Interviewer: How does a small protein grip exposed phenylalanines surrounded by charged and polar side chains? That is the problem posed by this site on a DUF302 domain-containing protein from a Gammaproteobacteria bacterium.

The target is: MLVAACLSACAPARGHVQTPIIHAETRTKTFENVVFDLEFAITQRNFRITGRNDIGRGIRARGVKDFPQAMIIHFCNLTLAQEALELDPLFITHMPCRVAVYDHGERVTVTTTSLPEDSDEPRVNAFSRKLNIMLRRILNFAVQ

The starting 63-residue minibinder is: MKMTKKQFEKFKKVLQENSGLSNEEQLEFVKEFAENEEEMEEFKKKGDAFLLKKIKELVKKYR

Structure prediction before any mutation:
Amino acid sequence: MLVAACLSACAPARGHVQTPIIHAETRTKTFENVVFDLEFAITQRNFRITGRNDIGRGIRARGVKDFPQAMIIHFCNLTLAQEALELDPLFITHMPCRVAVYDHGERVTVTTTSLPEDSDEPRVNAFSRKLNIMLRRILNFAVQ
Amino acid sequence: MKMTKKQFEKFKKVLQENSGLSNEEQLEFVKEFAENEEEMEEFKKKGDAFLLKKIKELVKKYR
């Protein structure tokens, strides 16, 4: 009730906090080609792929024969991980980096959650920004 | 060391058209090729002929 004017109408624009998904897509490449290019981009930037969850295959194997292709790729760089954890141990919550690929039929999307850049520790924010730039480049490479 | 998108697309097209390899095998080859500065330089100079030679060698490795 205290928020009659919408604090509400001027609702916080979330000016210092965003719910960020880094998103890229293609309408011309197949799911398989996107995954191929994505994995190359990941490894070219000195990440190691540590796991793959083929969610779409799992769902189809349970009897949903036409379920779309969907995969999560997990990757890590231990030098970057060490740097992150020395800055803030809570970075472990974001590890390993992961990227989702989903085939919508008319397009394939590649998405990930970005690291927050709005903490009160400038060095933490600088690291998050560096990693988010790398993630954007990886995703864009995969869909181009 | 780092392959540009243009180089990668040309490489991938030649590899897909000429190797008969699985995607996993192709990815491994592209990664190894991209890390080899001599091979990248030869590819820049000689183009598809050099790449086809390396693909032929690779196919023998995986057969």
């Amino acid at each position: 009730m205290l928020v009659a004017a919408c604090l509400s109408a001027c609702a916080p624009a979330r000016g210092h906090v965003q719910t960020p998904i880094i998103h890229a897509e293609t309408r011309t490449k197949t799911f398989e080609n996107v995954v191929f290019d994505l994995e190359f981009a990941i490894t070219q930037r000195n990440f190691r792929i540590t796991g793959r969850n083929d969610i779409g295959r799992g769902i189809r194997a349970r009897g949903v024969k036409d379920f779309p292709q969907a995969m999560i790729i997990h990757f890590c760089n231990l030098t970057l991980a060490q740097e992150a954890l020395e800055l803030d141990p809570l970075f472990i919550t974001h590890m390993p980096c992961r990227v989702a690929v989903y085939d919508h039929g008319e397009r394939v999307t590649v998405t990930t959650t970005s690291l927050p850049e709005d903490s009160d520790e400038p060095r933490v924010n600088a690291f998050s920004r560096k990693l988010n730039i790398m993630l954007r480049r990886i995703l864009n490479f995969a869909v181009q | 060391m780092k392959m540009t998108k243009k180089q990668f697309e040309k490489f991938k097209k030649v590899l897909q058209e000429n190797s008969g390899l699985s995607n996993e095998e192709q990815l491994e080859f592209v990664k190894e090729f991209a890390e080899n500065e001599e091979e990248m330089e030869e590819f820049k100079k000689k183009g598809d002929a050099f790449l086809l030679k390396k693909i032929k060698e690779l196919v023998k490795k995986y057969r």

Designer: Every structure and binding outcome here is computed, not measured. The binder's first two helices face target F36, F40 and F141. Each candidate is compared with the template, the best design so far.

Interviewer: Take K2E+K5D+K31Y. Binder K2 touches target Q44, and K31 touches target T43. Binder K5 pairs with target D37, and packs against and hydrogen-bonds to the backbone of target F141 and Q144. How does this candidate fare?

Designer: Worse, by prediction, with no reliable pose. Aspartate may be repelled by target D37, but three simultaneous swaps obscure the cause.

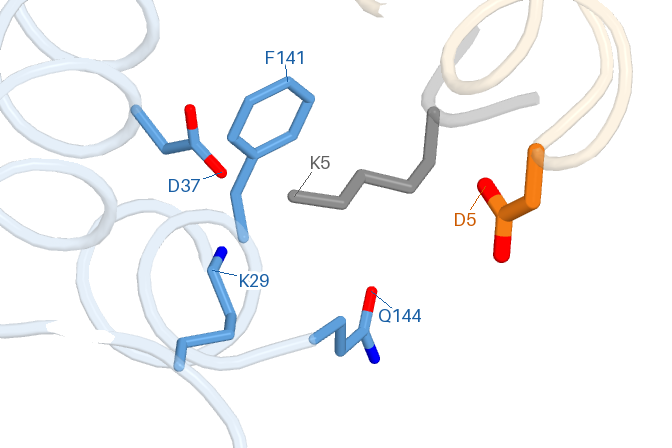
K5D overlaid on the template's pose near target K29, D37, F141 and Q144, with old side chains gray, new ones orange and target residues blue. Only one of the repeated predictions is pictured each time, with dashes for its possible hydrogen bonds; the text counts only contacts that most of the models share.

Interviewer: Binder K10, in helix 1, makes no lasting target contact. Does K10E do anything to binding?

Designer: Yes, it strengthens predicted binding and becomes the template. The glutamate makes no steady contact either, so contacts don't explain the gain.

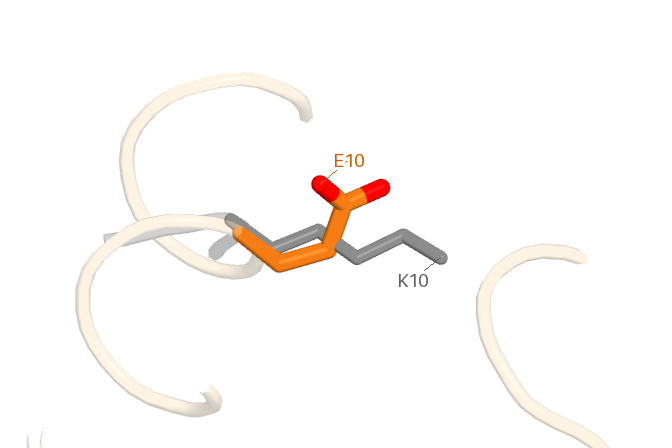
K10E, with no target residue close enough to draw.

Interviewer: Binder K12, in helix 1, lies against target F36 and forms a salt bridge with target D37. Before I order K12Y, does it hurt?

Designer: Yes, predicted binding suffers badly, and the pose becomes uncertain. A flexible, positive chain probably suits this spot between a ring and an acid better than a rigid, neutral aromatic.

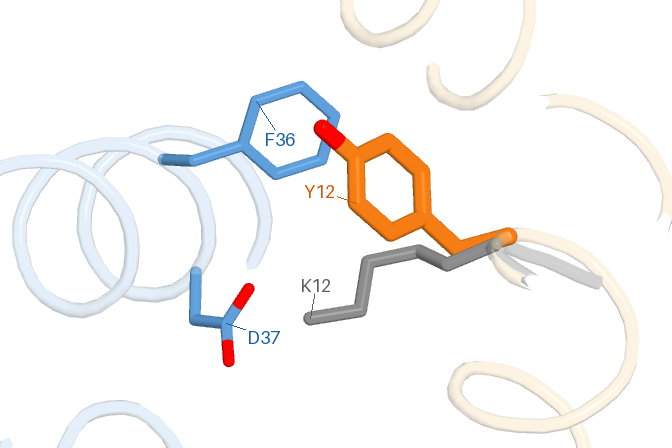
K12Y overlaid on the template's pose, beside target F36 and D37.

Interviewer: In the opening loop, binder K2 now grazes target Q44, while M3 packs against target F40 and makes a backbone hydrogen bond to target Q44. Binder K5 retains its contacts. What's the verdict on K2L+M3Q+K5I?

Designer: Strongly unfavorable in the model, without a dependable pose. Glutamine is a more polar partner for target F40, and isoleucine cannot form a salt bridge, but neither is tested alone.

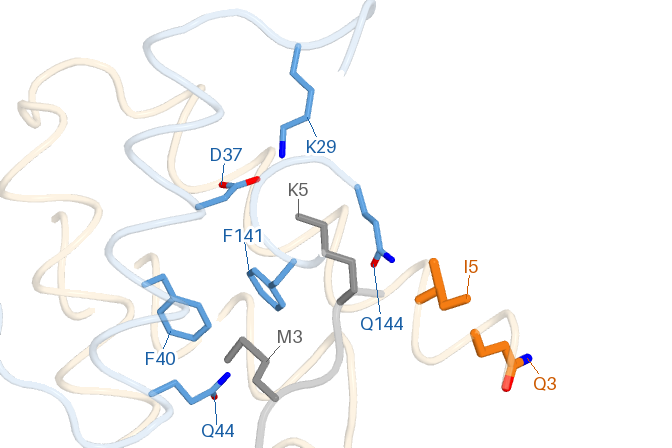
K5I and M3Q overlaid on the template's pose, near target D37, F40, Q44 and F141.

Interviewer: Binder L27, in helix 2, packs against target F36, E39 and F40, while K2 brushes target Q44. Is K2R+L27D harmful or helpful?

Designer: Very harmful, the prediction says, and no pose is trustworthy. Aspartate would put a negative charge against two rings and a glutamate, a plausible cause, though K2R may contribute.

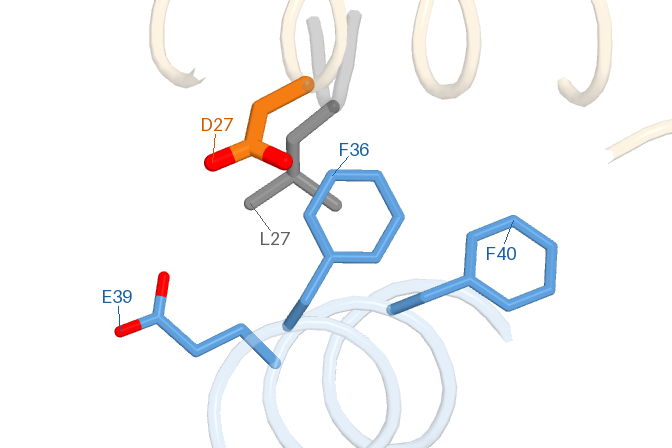
L27D overlaid on the template's pose, beside target F36, E39 and F40.

Interviewer: Binder V30, in helix 2, touches target F36 and F40, and K2 still skims target Q44. How does K2Y+V30M compare?

Designer: About equally in the model, so the template stays. Tyrosine packs against target Q44 and R45, and methionine keeps both rings, but binder A34 loses target F40. Those changes may cancel.

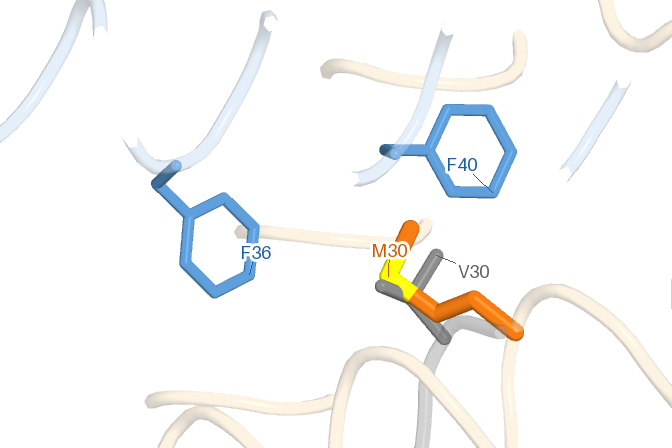
V30M beside target F36 and F40.

Interviewer: Binder L27 and V30 share target F36 and F40, with L27 also reaching target E39. Does L27Q+V30L change anything?

Designer: Yes, it weakens predicted binding. L30 keeps both rings. Q27 touches target F36 and hydrogen-bonds to its backbone, but loses target E39 and F40. The new bond apparently fails to repay the lost packing.

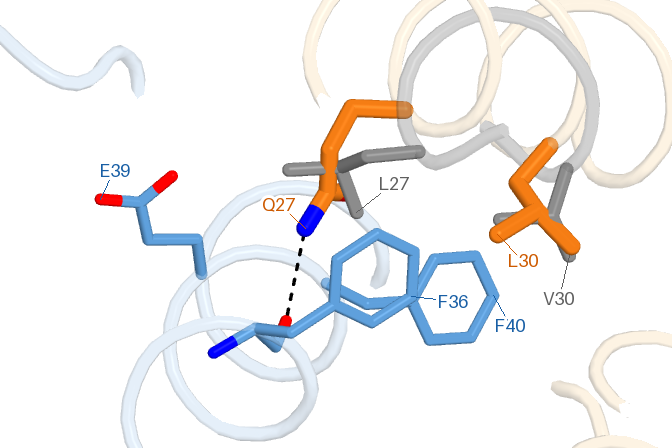
L27Q and V30L beside target F36, E39 and F40.

Interviewer: Binder K2 has only its glancing contact with target Q44, and binder E37, in helix 3, has no steady target partner. Would K2Y+E37P hurt?

Designer: No, it is predicted to help, and becomes the template. Y2 packs against target Q44 and R45, while P37 makes no steady contact. Elsewhere, binder K31 gains a salt bridge with target E39 while nearing the like-charged target R52. Binder A34 gains target T43, and L27 loses target F40. Proline may adjust the backbone, but the credit belongs to the pair.

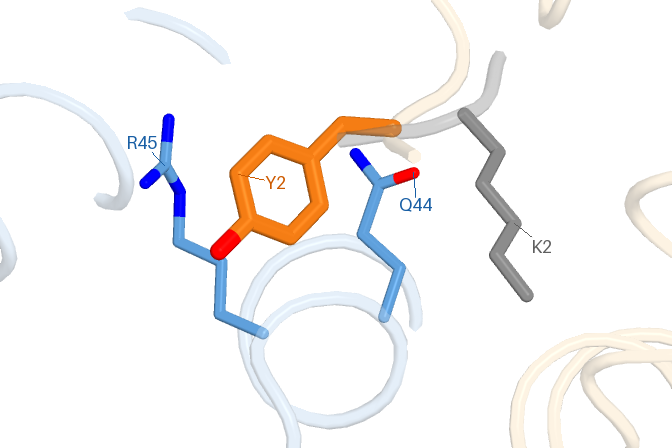
K2Y beside target Q44 and R45.

Interviewer: Binder Q7 and D48, in helices 1 and 4, lack steady target contacts, while V30 touches target F36 and F40. What's the verdict on Q7E+V30M+D48T?

Designer: Favorable: stronger predicted binding, and a new template. E7 and T48 stay off the interface, and M30 keeps both rings. Binder L27 regains target F40, though N23 loosens from target F36 and A34 leaves target T43 and Q44. Methionine may improve the fit, but it was part of a neutral pair earlier and is never isolated.

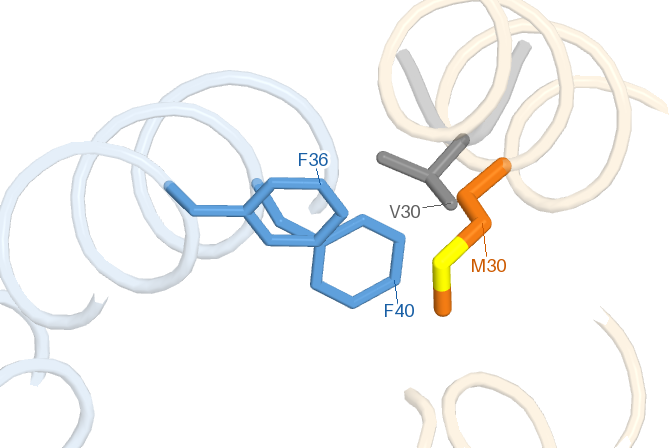
V30M next to target F36 and F40.

Interviewer: Binder K5 and K12 both pair with target D37, K5 also holding target F141 and Q144, and K12 target F36. Binder E35 touches target T43. Is K5T+K12R+E35V helpful or harmful?

Designer: Neither; it computes as roughly neutral and isn't kept. T5 retains only target F141, R12 only F36, and V35 still meets T43. Binder A34 gains target Q44, while Q26 loses target F36. Both salt bridges to target D37 disappear, so they seem dispensable in this combination.

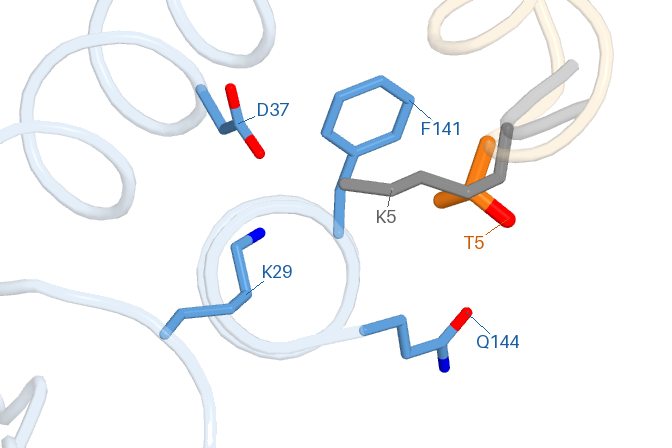
K5T near target K29, D37, F141 and Q144.

Interviewer: Binder Y2 rests against target Q44 and R45. How does Y2T fare?

Designer: Worse, according to the model. Threonine keeps target Q44 but loses R45. This lone swap suggests that the broad ring earns its place by spanning both.

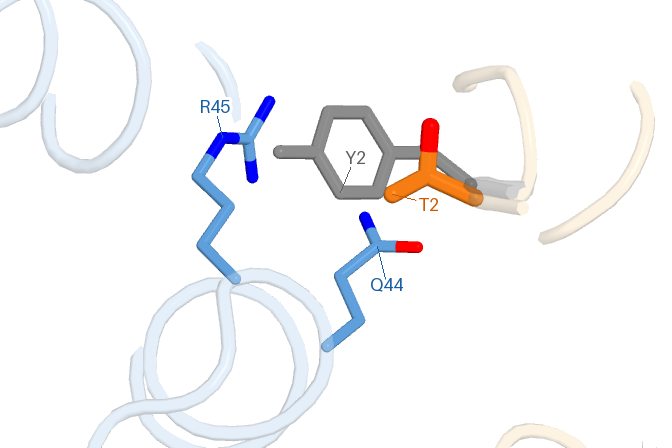
Y2T beside target Q44 and R45.

Interviewer: Binder K12 still contacts target F36 and D37. Does K12R alone do anything?

Designer: Not really; the prediction is neutral, and lysine stays. Arginine packs against target F36 without the salt bridge. A long, positive side chain seems sufficient even without that pairing.

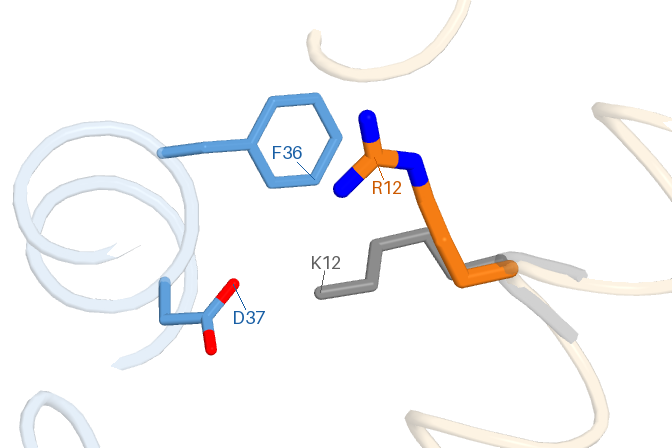
K12R beside target F36 and D37.

Interviewer: Those same binder lysines flank target D37, with K5 against target F141 and Q144, and K12 against target F36. Should I expect K5W+K12D to hurt?

Designer: Yes, modelled binding drops sharply, with no credible pose. Tryptophan may be too bulky, and aspartate would face the like-charged target D37. Either could be responsible.

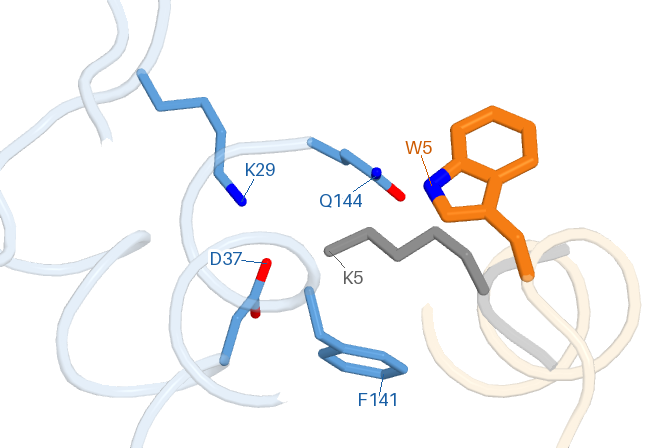
K5W overlaid on the template's pose, near target K29, D37, F141 and Q144.

Interviewer: Binder Y2 covers target Q44 and R45, and L27 spans target F36, E39 and F40. Your verdict on Y2F+L27Q?

Designer: Unfavorable: much weaker predicted binding. F2 keeps both partners, but Q27 holds only target F36. Binder K12 and Q26 lose that ring, and K31 stops packing against target E39, although F11 and A34 gain target F40 and T43, respectively. Glutamine is the likelier culprit, having lost the same packing before.

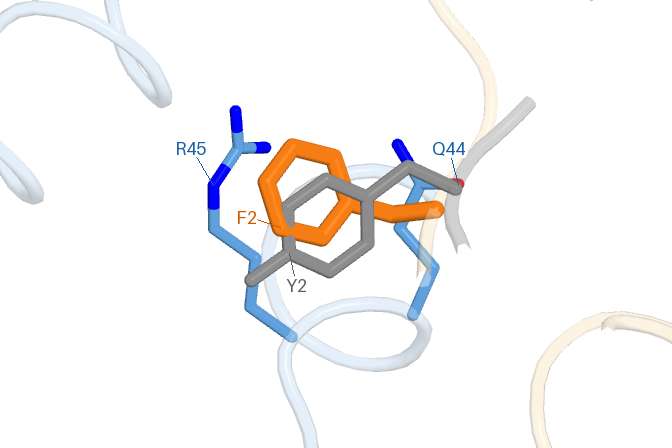
Y2F beside target Q44 and R45.

Interviewer: Along helix 2, binder N23 grazes target F36, L27 has its three partners, and A34 touches target F40. Does N23A+L27I+A34I help or harm?

Designer: It does severe harm in the prediction. A23 packs against target F36, but I27 keeps only that ring, and I34 trades target F40 for Q44. Binder K31 loses its salt bridge to target E39. The isoleucines may displace the helix, though the swaps can't be separated.

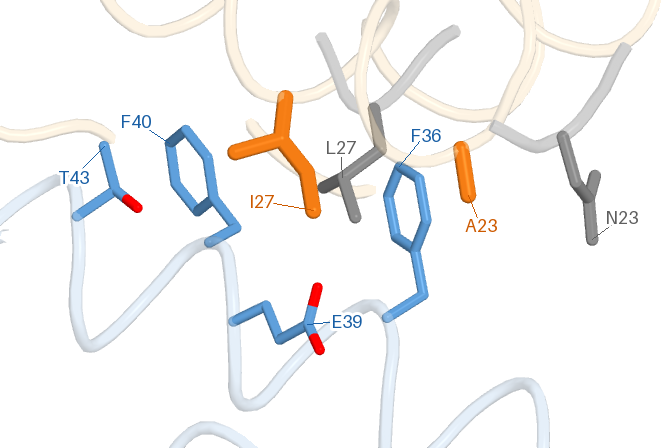
L27I and N23A near target F36, E39, F40 and T43.

Interviewer: With binder L27 against target F36, E39 and F40, how does L27M alone compare?

Designer: Far worse, as computed. Methionine touches the same three residues, so contacts don't explain the drop. Leucine's exact shape may matter as much as its hydrophobicity.

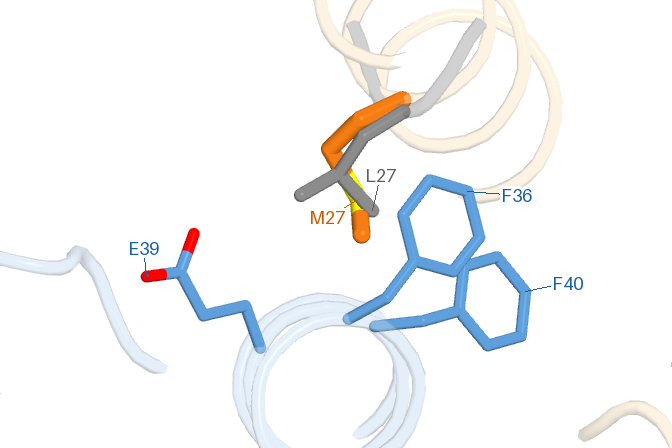
L27M beside target F36, E39 and F40.

Interviewer: Which design comes out best?

Designer: The one carrying K2Y+Q7E+K10E+V30M+E37P+D48T. It is predicted to bind far better than the start, with a confidently modelled interface.

Its sequence is: MYMTKKEFEEFKKVLQENSGLSNEEQLEFMKEFAENPEEMEEFKKKGTAFLLKKIKELVKKYR

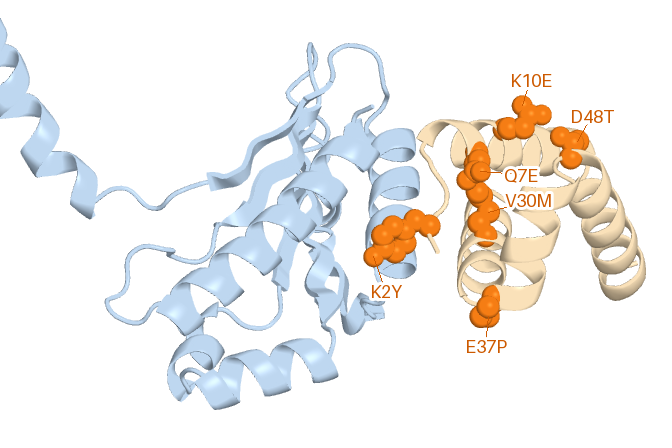
The final complex, with the target pale blue, the binder pale orange and the changed side chains as orange spheres.

Interviewer: So what does this target want from a binder?

Designer: The predictions favor a hydrophobic cover for target F36 and F40, supplied by binder M3, F8, L27, M30 and A34. F8 also reaches target F141, though it is never varied. Keep leucine at binder position 27, since every candidate replacing it scores worse.

Around that core, they favor tyrosine over threonine at binder position 2 to span target Q44 and R45, and lysine or arginine at position 12. Lysine suits position 5, though threonine is tolerated in one combination, and binder K31 pairs with target E39. Avoid tyrosine at 12, and be wary of acids at 5 or 12 and large hydrophobic groups at 5, although those appear only alongside other swaps.